# An antibody Fv against the loops and strands of riboflavin kinase

The Fv covers a mixed surface on riboflavin kinase from Devosia riboflavina. Loops bearing lysine, arginine and exposed nonpolar side chains lie beside stretches of helix and a strand that carries a glutamate.

Target: MGIRLSGCVIHGDKRGRKLGFPTANLSIAPGVELPPDGVYSCIVWLPGQTTHHGATASVGNNPTFDDVKERRVEIYIHDFDGTLYGHELNICLLTRLRDMRRFSGLDDLTGQTERDVAQSRAMLAHHALTGLLP

Starting Fv: VH: QVQLVESGGGVVQPGRSLRLSCTASGFTFSDYGMHWVRQAPAKGLEWVAVISWDGDDKYYADSVKGRFTFSRDNSQDTLYLQLNSLRPEDTAVYYCARTGIWYSDYSFDIWGQGTMVTVSS VL: AIRMTQSPSSFSASTGDRVTITCRASQDISKYVAWYQQKSGKAPKFLIYYASTLQSGVPSRFSGSGSGTDFTLTINSLQSEDFATYYCQQYDSWPLTFGQGTRVEIT

Predicted complex (target, then binder):
């Protein structure tokens, strides 16, 4: 059982692409209830497609300097190398992998991201085998 | 070891300018976003500005917006804060501070010793 | 801007005392709170982030708790080096803001 969300893709962190994990940042409507902050395995449906991709998502704060607080849902879509800016994505958050944490450097961040993606892929493969996904 | 050292403070009259510097050592400076935080005499801490790791994104507190300019030189591991149109309420110790390397991680794990700016007639 | 209100503003304590400092945010900030110690004439020192996680090298007598709007820093057995001013800081939203400080003084 997962939490379904939709949102419009806005800017991702440009450093993510340089580190090998390009992300899509989703603008989630105010008032939508999100799960606890953390990192999740998830699946995503790309615009105009009925099949899904595996993904790894983080849910956290999204501080903006214009006094509008938004929750950040930032998604790395596994094995995807396209652009989705301005498009609406539909996602399903599945398993919470870990809490938010501080990183001691870029190597630490990259290493944790690699572990998160590996764990997300493993959880998604398990869900596919148990028939919990399409 | 990991160190931040501020300089460039002094006593100036209102309306004048100063340029503060902060030199980093002991860590990969270009990986980190950096901040200025100030503390007026016998007062609390006030966040002033942030600059992203590459220098491309900068944000300022409303109290200094339009008067202060933050920049960095990653080849010299140095931050600069240009203080223009100084007012008496800008009187403070100015600290540079290191933040986390990813957004959502804006706590300050390393601080410099501070440099004092006094604005008075 | 999110107002951070610390309580108390100051108080006197003796070594060995259990000290509790509270910080209240003007809105829900989840767990995005850090705590700092500042001794007179020195820069702040990082103690706690994400409400309850101790920075490496910080003595285990320090602990933090809370989520949402109410946060607490606890020193379980006050030592002579712990007399200082303590600040909370939120990093949920811009601008980043600090509490006004709590001064812990020796009796």
């Amino acid at each position: 059982m997962g939490i379904r969300l939709s949102g419009c893709v806005i800017h991702g962190d440009k450093r993510g692409r340089k580190l090998g994990f390009p992300t899509a940042n989703l603008s989630i409507a105010p008032g939508v209830e999100l799960p606890p902050d953390g990192v999740y395995s998830c699946i995503v449906w790309l615009p105009g497609q009925t099949t899904h991709h595996g993904a790894t998502a983080s849910v956290g704060n999204n501080p903006t300097f214009d006094d509008v607080k938004e929750r950040r849902v930032e998604i790395y879509i596994h094995d995807f190398d396209g652009t989705l800016y301005g498009h609406e994505l539909n996602i399903c958050l599945l398993t919470r992998l870990r809490d938010m944490r501080r990183f001691s450097g870029l190597d630490d961040l990259t290493g944790q991201t690699e572990r998160d993606v590996a764990q997300s892929r493993a959880m998604l493969a398990h869900h596919a085998l148990t028939g919990l996904l399409p | 070891q990991v160190q931040l050292v501020e300089s460039g403070g002094g006593v100036v009259q209102p309306g004048r300018s100063l340029r503060l510097s902060c030199t980093a050592s002991g860590f990969t400076f270009s990986d980190y976003g950096m901040h200025w935080v100030r503390q007026a005499p016998a007062k609390g801490l006030e966040w002033v500005a942030v600059i992203s790791w590459d220098g491309d994104d900068k944000y300022y507190a409303d109290s200094v917006k339009g008067r202060f300019t933050f920049s960095r030189d990653n080849s010299q591991d140095t931050l600069y804060l240009q203080l223009n149109s100084l007012r008496p309420e800008d009187t403070a110790v100015y600290y540079c501070a290191r933040t986390g390397i990813w957004y959502s991680d804006y706590s300050f794990d390393i601080w410099g010793q501070g440099t004092m700016v006094t604005v008075s007639s | 801007a999110i107002r951070m209100t610390q309580s108390p503003s100051s108080f006197s304590a003796s070594t060995g005392d259990r000290v509790t400092i509270t910080c209240r945010a003007s809105q829900d900030i989840s767990k995005y709170v850090a705590w700092y110690q500042q001794k007179s004439g020195k820069a702040p020192k990082f103690l706690i982030y994400y409400a309850s996680t101790l920075q490496s090298g910080v003595p285990s007598r320090f602990s933090g708790s809370g989520s949402g709007t109410d946060f607490t820093l606890t020193i379980n057995s006050l030592q002579s080096e712990d007399f200082a001013t303590y600040y909370c800081q939120q990093y949920d939203s811009w601008p980043l803001t600090f509490g006004q400080g709590t001064r812990v003084e020796i009796t």

Structures and outcomes are computed rather than measured, each effect coming from a comparison of predicted interfaces. Binder residues carry H: or L: for the heavy or light chain, and target residues have no prefix. Numbering is sequential along each chain and follows no antibody scheme.

## Polar contacts and CDR-H3

Round 1 combines H:Asp54→Tyr, H:Ser104→Asn and L:Ser93→Tyr. H:Asp54 forms a salt bridge with Lys14, H:Ser104 hydrogen-bonds to the Asn61 backbone, and L:Ser93 grazes Pro63 and Lys69. If these mutations are made, the Fv is predicted to bind far worse. The new side chains cannot be placed reliably. Losing the charge pair may contribute, but no single mutation can be blamed.

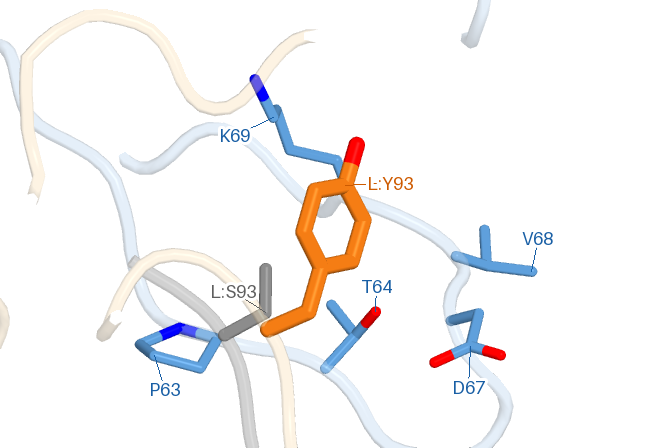
L:Ser93→Tyr, with the old side chain gray, the new one orange, and target residues including Pro63 and Lys69 blue. Each close-up shows one of several predicted models, with close polar atoms joined by dashes; only those that persist from model to model count as bonds in the text.

Round 2 makes H:Ile101→Asp, H:Tyr103→Gln and L:Tyr50→Leu. H:Ile101 rests on Phe103, Gly105 and Leu106, H:Tyr103 on Asp13 and Glu74, and L:Tyr50 on Met100. Judged against the parent sequence, still the starting Fv, the set weakens predicted binding. The pose is uncertain, though a carboxylate among nonpolar neighbours is a plausible cost.

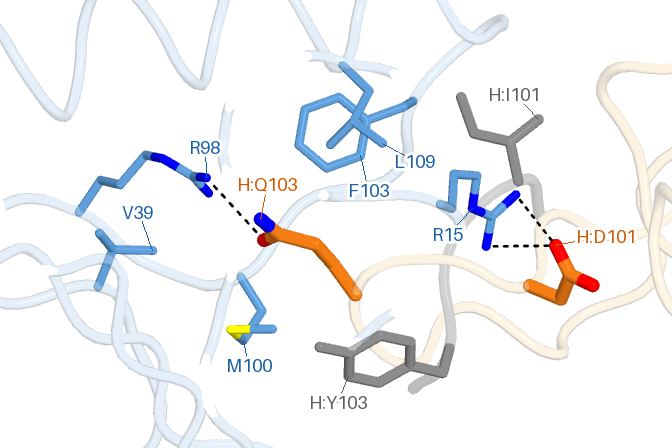
H:Ile101→Asp and H:Tyr103→Gln with Arg15, Met100, Phe103 and Leu109, the old binder overlaid on the new pose.

## The Pro63–Phe65 loop

Round 3 introduces H:Asp56→Ser, H:Asp57→Tyr and L:Trp94→Tyr. H:Asp56 pairs with Lys14, H:Asp57 has no lasting contact, and L:Trp94 lies against Pro63, Thr64 and Phe65. Due to these mutations, the modelled interaction is undermined, and they are dropped. No dependable geometry emerges, but again Lys14 loses an acidic partner, which may matter.

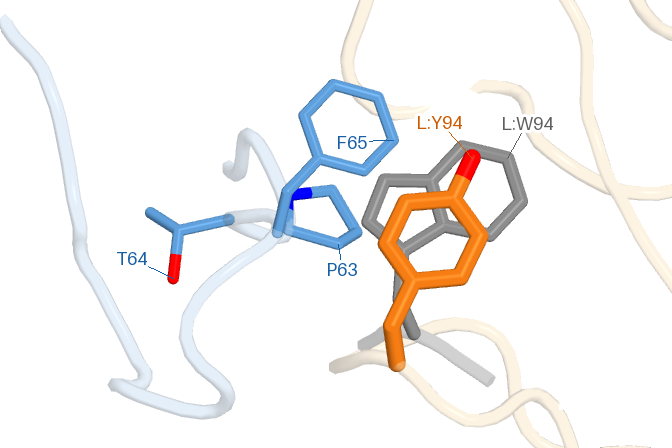
L:Trp94→Tyr beside Pro63, Thr64 and Phe65.

Round 4 repeats L:Trp94→Tyr on that loop, now with H:Ser30→Asp, H:Val50→Trp and H:Ile110→Tyr, at positions lacking steady target contact. With these mutations, the Fv is expected to bind better, and it becomes the parent sequence. L:Tyr94 covers Pro63 and Phe65 and shares a backbone hydrogen bond with Thr64. H:Asp30 brushes Arg15, H:Trp50 and H:Tyr110 find no steady partner, and the unchanged L:Tyr50 gains a hydrogen bond to Asp37. The benefit may be indirect, through loop positioning, and cannot be assigned to one mutation.

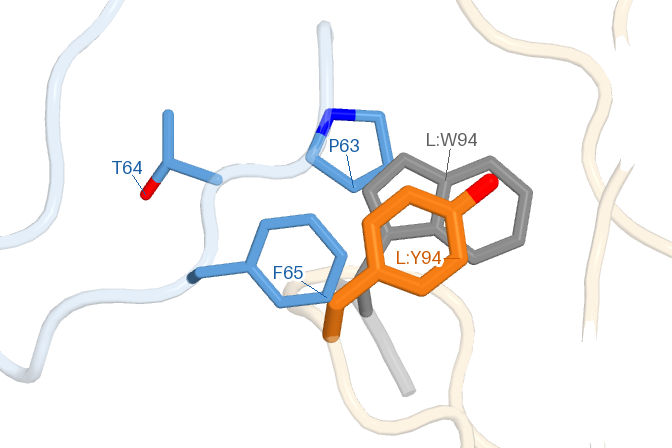
L:Trp94→Tyr with the target loop of Pro63, Thr64 and Phe65.

## Around Glu74 and Lys69

Round 5 makes H:Tyr59→Trp, H:Trp102→Tyr and H:Tyr103→Trp. H:Tyr59 touches Phe65. H:Trp102 meets Asp13, Arg15 and Leu109 and hydrogen-bonds to Glu74, while H:Tyr103 lies against Gly12, Asp13, Asn62 and Glu74 and bonds to the Asp13 backbone. Judged against the parent sequence, the trio leaves predicted binding about the same and is not kept.

The contacts nevertheless shift. H:Tyr102 hydrogen-bonds to Ser58 and Glu74 and sits against Met100, Phe103 and Leu109. H:Trp103 bonds to Glu74 and touches Gly60, Arg72 and Met100, while H:Trp59 moves to Thr64 and Asp66. Gains and losses may cancel.

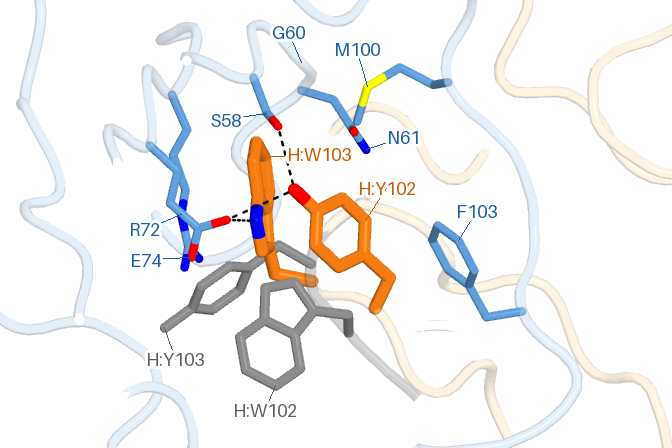
H:Trp102→Tyr and H:Tyr103→Trp among Ser58, Gly60, Arg72, Glu74 and Met100.

Round 6 takes only H:Tyr59→Trp and H:Tyr103→Trp, replacing the ring on Phe65 and the ring by Asp13 and Glu74. Due to this pair, the computed interaction is undermined. H:Trp59 leaves Phe65 for Asp66 and Val68, and H:Trp103 contacts Ser58 and Glu74. Round 5 differs only by H:Tyr102, which therefore appears helpful alongside these tryptophans, perhaps because a smaller ring leaves its neighbour room.

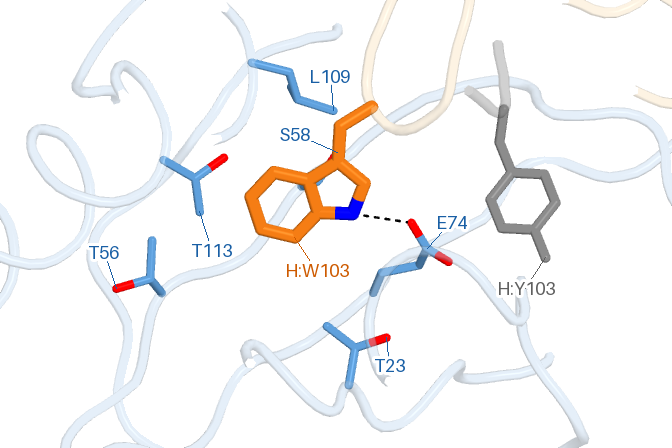
H:Tyr103→Trp with Ser58, Glu74 and Leu109, the old binder overlaid on the new pose.

Round 7 tests L:Asp92→Glu alone. The aspartate forms a salt bridge with Lys69, and its backbone bonds to Asn61. If this mutation is made, the Fv is predicted to bind worse. The glutamate's placement is unresolved, but since charge is conserved, side-chain length probably matters here.

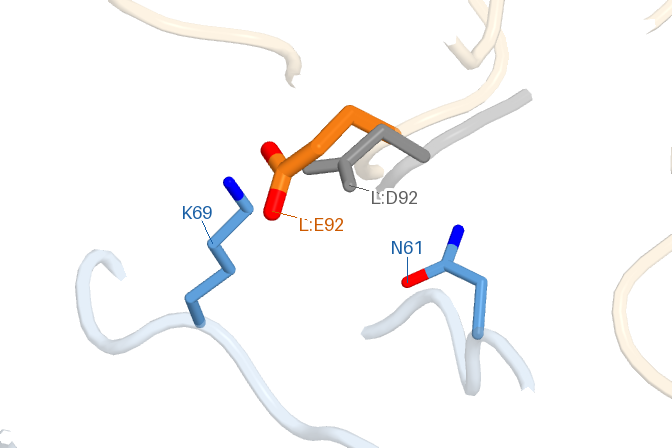
L:Asp92→Glu beside Asn61 and Lys69.

Round 8 couples H:Tyr103→Trp, at the ring by Asp13 and Glu74, with L:Ser93→Thr, where serine skims Pro63 and Thr64. Relative to the parent sequence, the pair confers greatly diminished predicted binding. There is no trustworthy pose, so contacts cannot explain the loss.

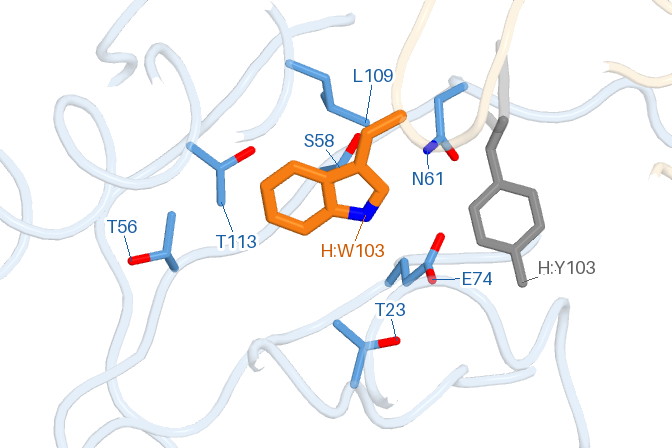
H:Tyr103→Trp with Ser58, Asn61 and Glu74, the old binder superposed on the new pose.

Round 9 isolates H:Tyr103→Trp, replacing the same ring. Under this mutation the modelled interaction is essentially undisturbed, and the round 4 parent stays. The indole lies against Gly60, Arg72 and Glu74 and hydrogen-bonds to Glu74, while H:Trp102 loses its own bond to that carboxylate, apparently an even trade. By comparison, H:Trp59 in round 6 and L:Thr93 in round 8 each look costly in this background.

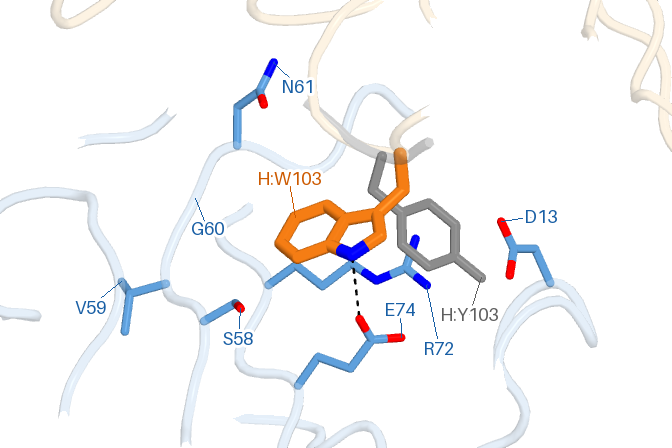
H:Tyr103→Trp among Asp13, Gly60, Arg72 and Glu74.

Round 10 joins H:Trp102→Tyr and H:Tyr103→Trp with L:Ser93→Val and the reversion L:Tyr94→Trp. The old heavy-chain rings both contact Asp13 and Glu74, and the light-chain pair lies along the Pro63 loop. If all four are made, the Fv is expected to bind better, and this becomes the parent sequence.

As in round 5, H:Tyr102 bonds to Ser58 and Glu74 while resting on Met100, Phe103 and Leu109. H:Trp103 bonds to Glu74 beside Gly60 and Arg72. L:Trp94 spans Pro63 to Phe65, L:Val93 touches only lightly, and L:Ser30 gains a bond to Lys69. Paired aromatic donors plausibly suit the glutamate, but they gave no net gain in round 5, so the accompanying residues seem to matter too.

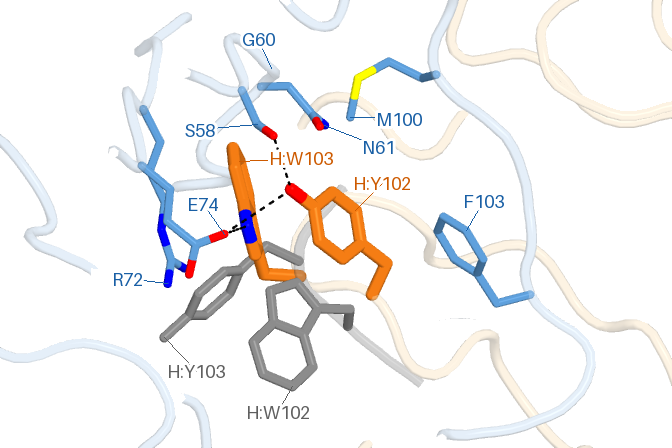
H:Trp102→Tyr and H:Tyr103→Trp with Ser58, Arg72, Glu74, Met100 and Phe103.

## CDR-L3 and the base of CDR-H3

Round 11 makes L:Trp94→Lys, replacing the indole on Pro63, Thr64 and Phe65. Judged against the parent sequence, it confers diminished predicted binding. Lysine still touches Pro63 and bonds to its backbone, but neither it nor H:Tyr59 now covers Phe65. A flexible charged chain probably fits this patch less well than a broad ring.

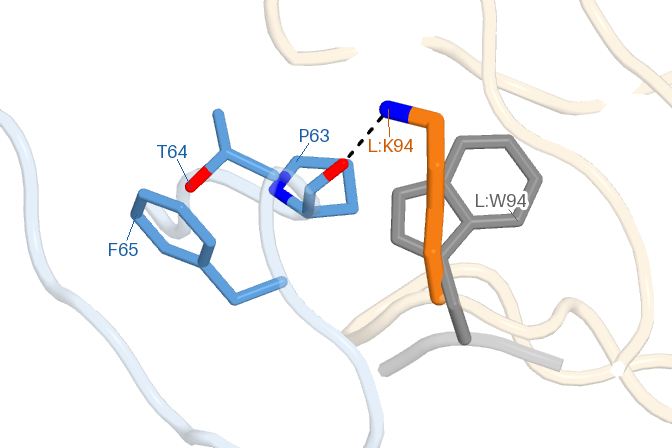
L:Trp94→Lys beside Pro63, Thr64 and Phe65.

Round 12 pairs H:Trp50→Phe, at a site without steady target contact, with L:Val93→Thr, where valine grazes Pro63, Thr64, Asp67 and Val68. Due to these mutations, the predicted interaction is undermined, and the parent is retained. H:Phe50 likewise has no lasting partner, L:Thr93 skims Pro63 and Thr64, and hydrogen bonds from H:Asp31 to Arg15 and L:Ser30 to Lys69 disappear. The cause may be indirect.

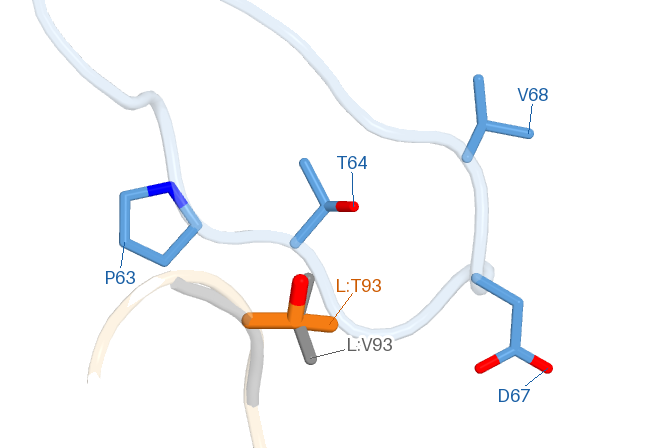
L:Val93→Thr near Pro63, Thr64, Asp67 and Val68.

Round 13 repeats L:Val93→Thr at that loop, with H:Thr99→Gly and H:Tyr110→Ser. H:Thr99 just reaches Arg102, and H:Tyr110 has no steady contact. If these mutations are made, the Fv is predicted to bind better, and all are carried forward. The H:Gly99 backbone hydrogen-bonds to Arg102, H:Ser110 gains no contact, and L:Thr93 again only skims the loop. Glycine may let the main chain approach the arginine, although its contribution is not isolated.

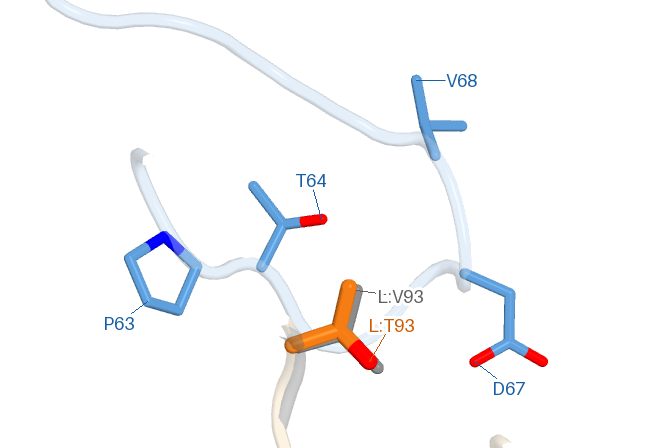
L:Val93→Thr with target residues Pro63, Thr64, Asp67 and Val68.

Round 14 makes L:Ile29→Glu and L:Asp92→Phe. The isoleucine brushes Lys69, and the aspartate forms a salt bridge with it. Against the parent sequence, the pair confers weaker predicted binding and is dropped. L:Glu29 finds no steady partner, and L:Phe92 lies against Asn61 and Lys69. L:Asp28 takes up a salt bridge to Lys69, which apparently does not make up for the lost bonds from L:Asp92 and L:Ser30.

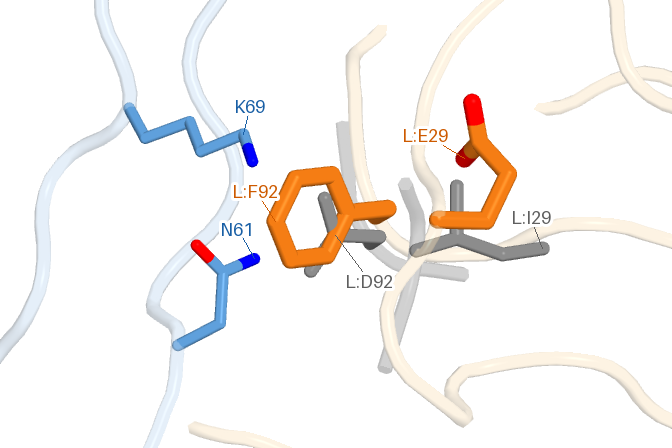
L:Ile29→Glu and L:Asp92→Phe with Asn61 and Lys69.

## The whole interface

The best design is that of round 13, predicted to bind far better than the start, with a confidently modelled interface. Its net changes are H:Ser30→Asp, H:Val50→Trp, H:Thr99→Gly, H:Trp102→Tyr, H:Tyr103→Trp, H:Ile110→Ser and L:Ser93→Thr.

Final Fv: VH: QVQLVESGGGVVQPGRSLRLSCTASGFTFDDYGMHWVRQAPAKGLEWVAWISWDGDDKYYADSVKGRFTFSRDNSQDTLYLQLNSLRPEDTAVYYCARGGIYWSDYSFDSWGQGTMVTVSS VL: AIRMTQSPSSFSASTGDRVTITCRASQDISKYVAWYQQKSGKAPKFLIYYASTLQSGVPSRFSGSGSGTDFTLTINSLQSEDFATYYCQQYDTWPLTFGQGTRVEIT

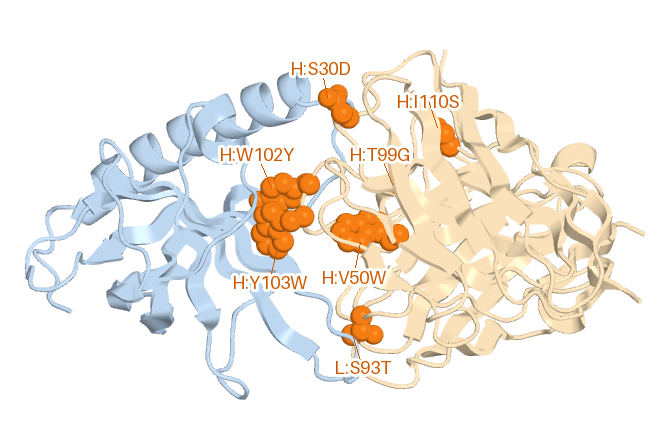
The final complex, with the target pale blue, the binder pale orange, and side chains that differ from the start as orange spheres.

The predictions favor aromatic hydrogen-bond donors at Glu74, with H:Tyr102 and H:Trp103 together, and nonpolar H:Ile101 against the target's Phe103. They also favor rings on the Pro63–Phe65 loop: tryptophan or tyrosine at L:94 and tyrosine at H:59. The favored designs meet basic residues with aspartates, placing H:Asp54 and H:Asp56 at Lys14, L:Asp92 at Lys69, and H:Asp105 and H:Asp109 at Arg102, which also bonds to H:Ser107 and the H:Gly99 backbone.

The clearest things to avoid are glutamate at L:92, lysine at L:94 and, in the background tested, tryptophan at H:59. Removing the aspartates facing Lys14 or Lys69, or putting a charge at H:101, also looks unfavorable, though each was tried only in combination. Peripheral residues need judging in context, since L:Thr93 appears both in a large predicted loss and in the best design.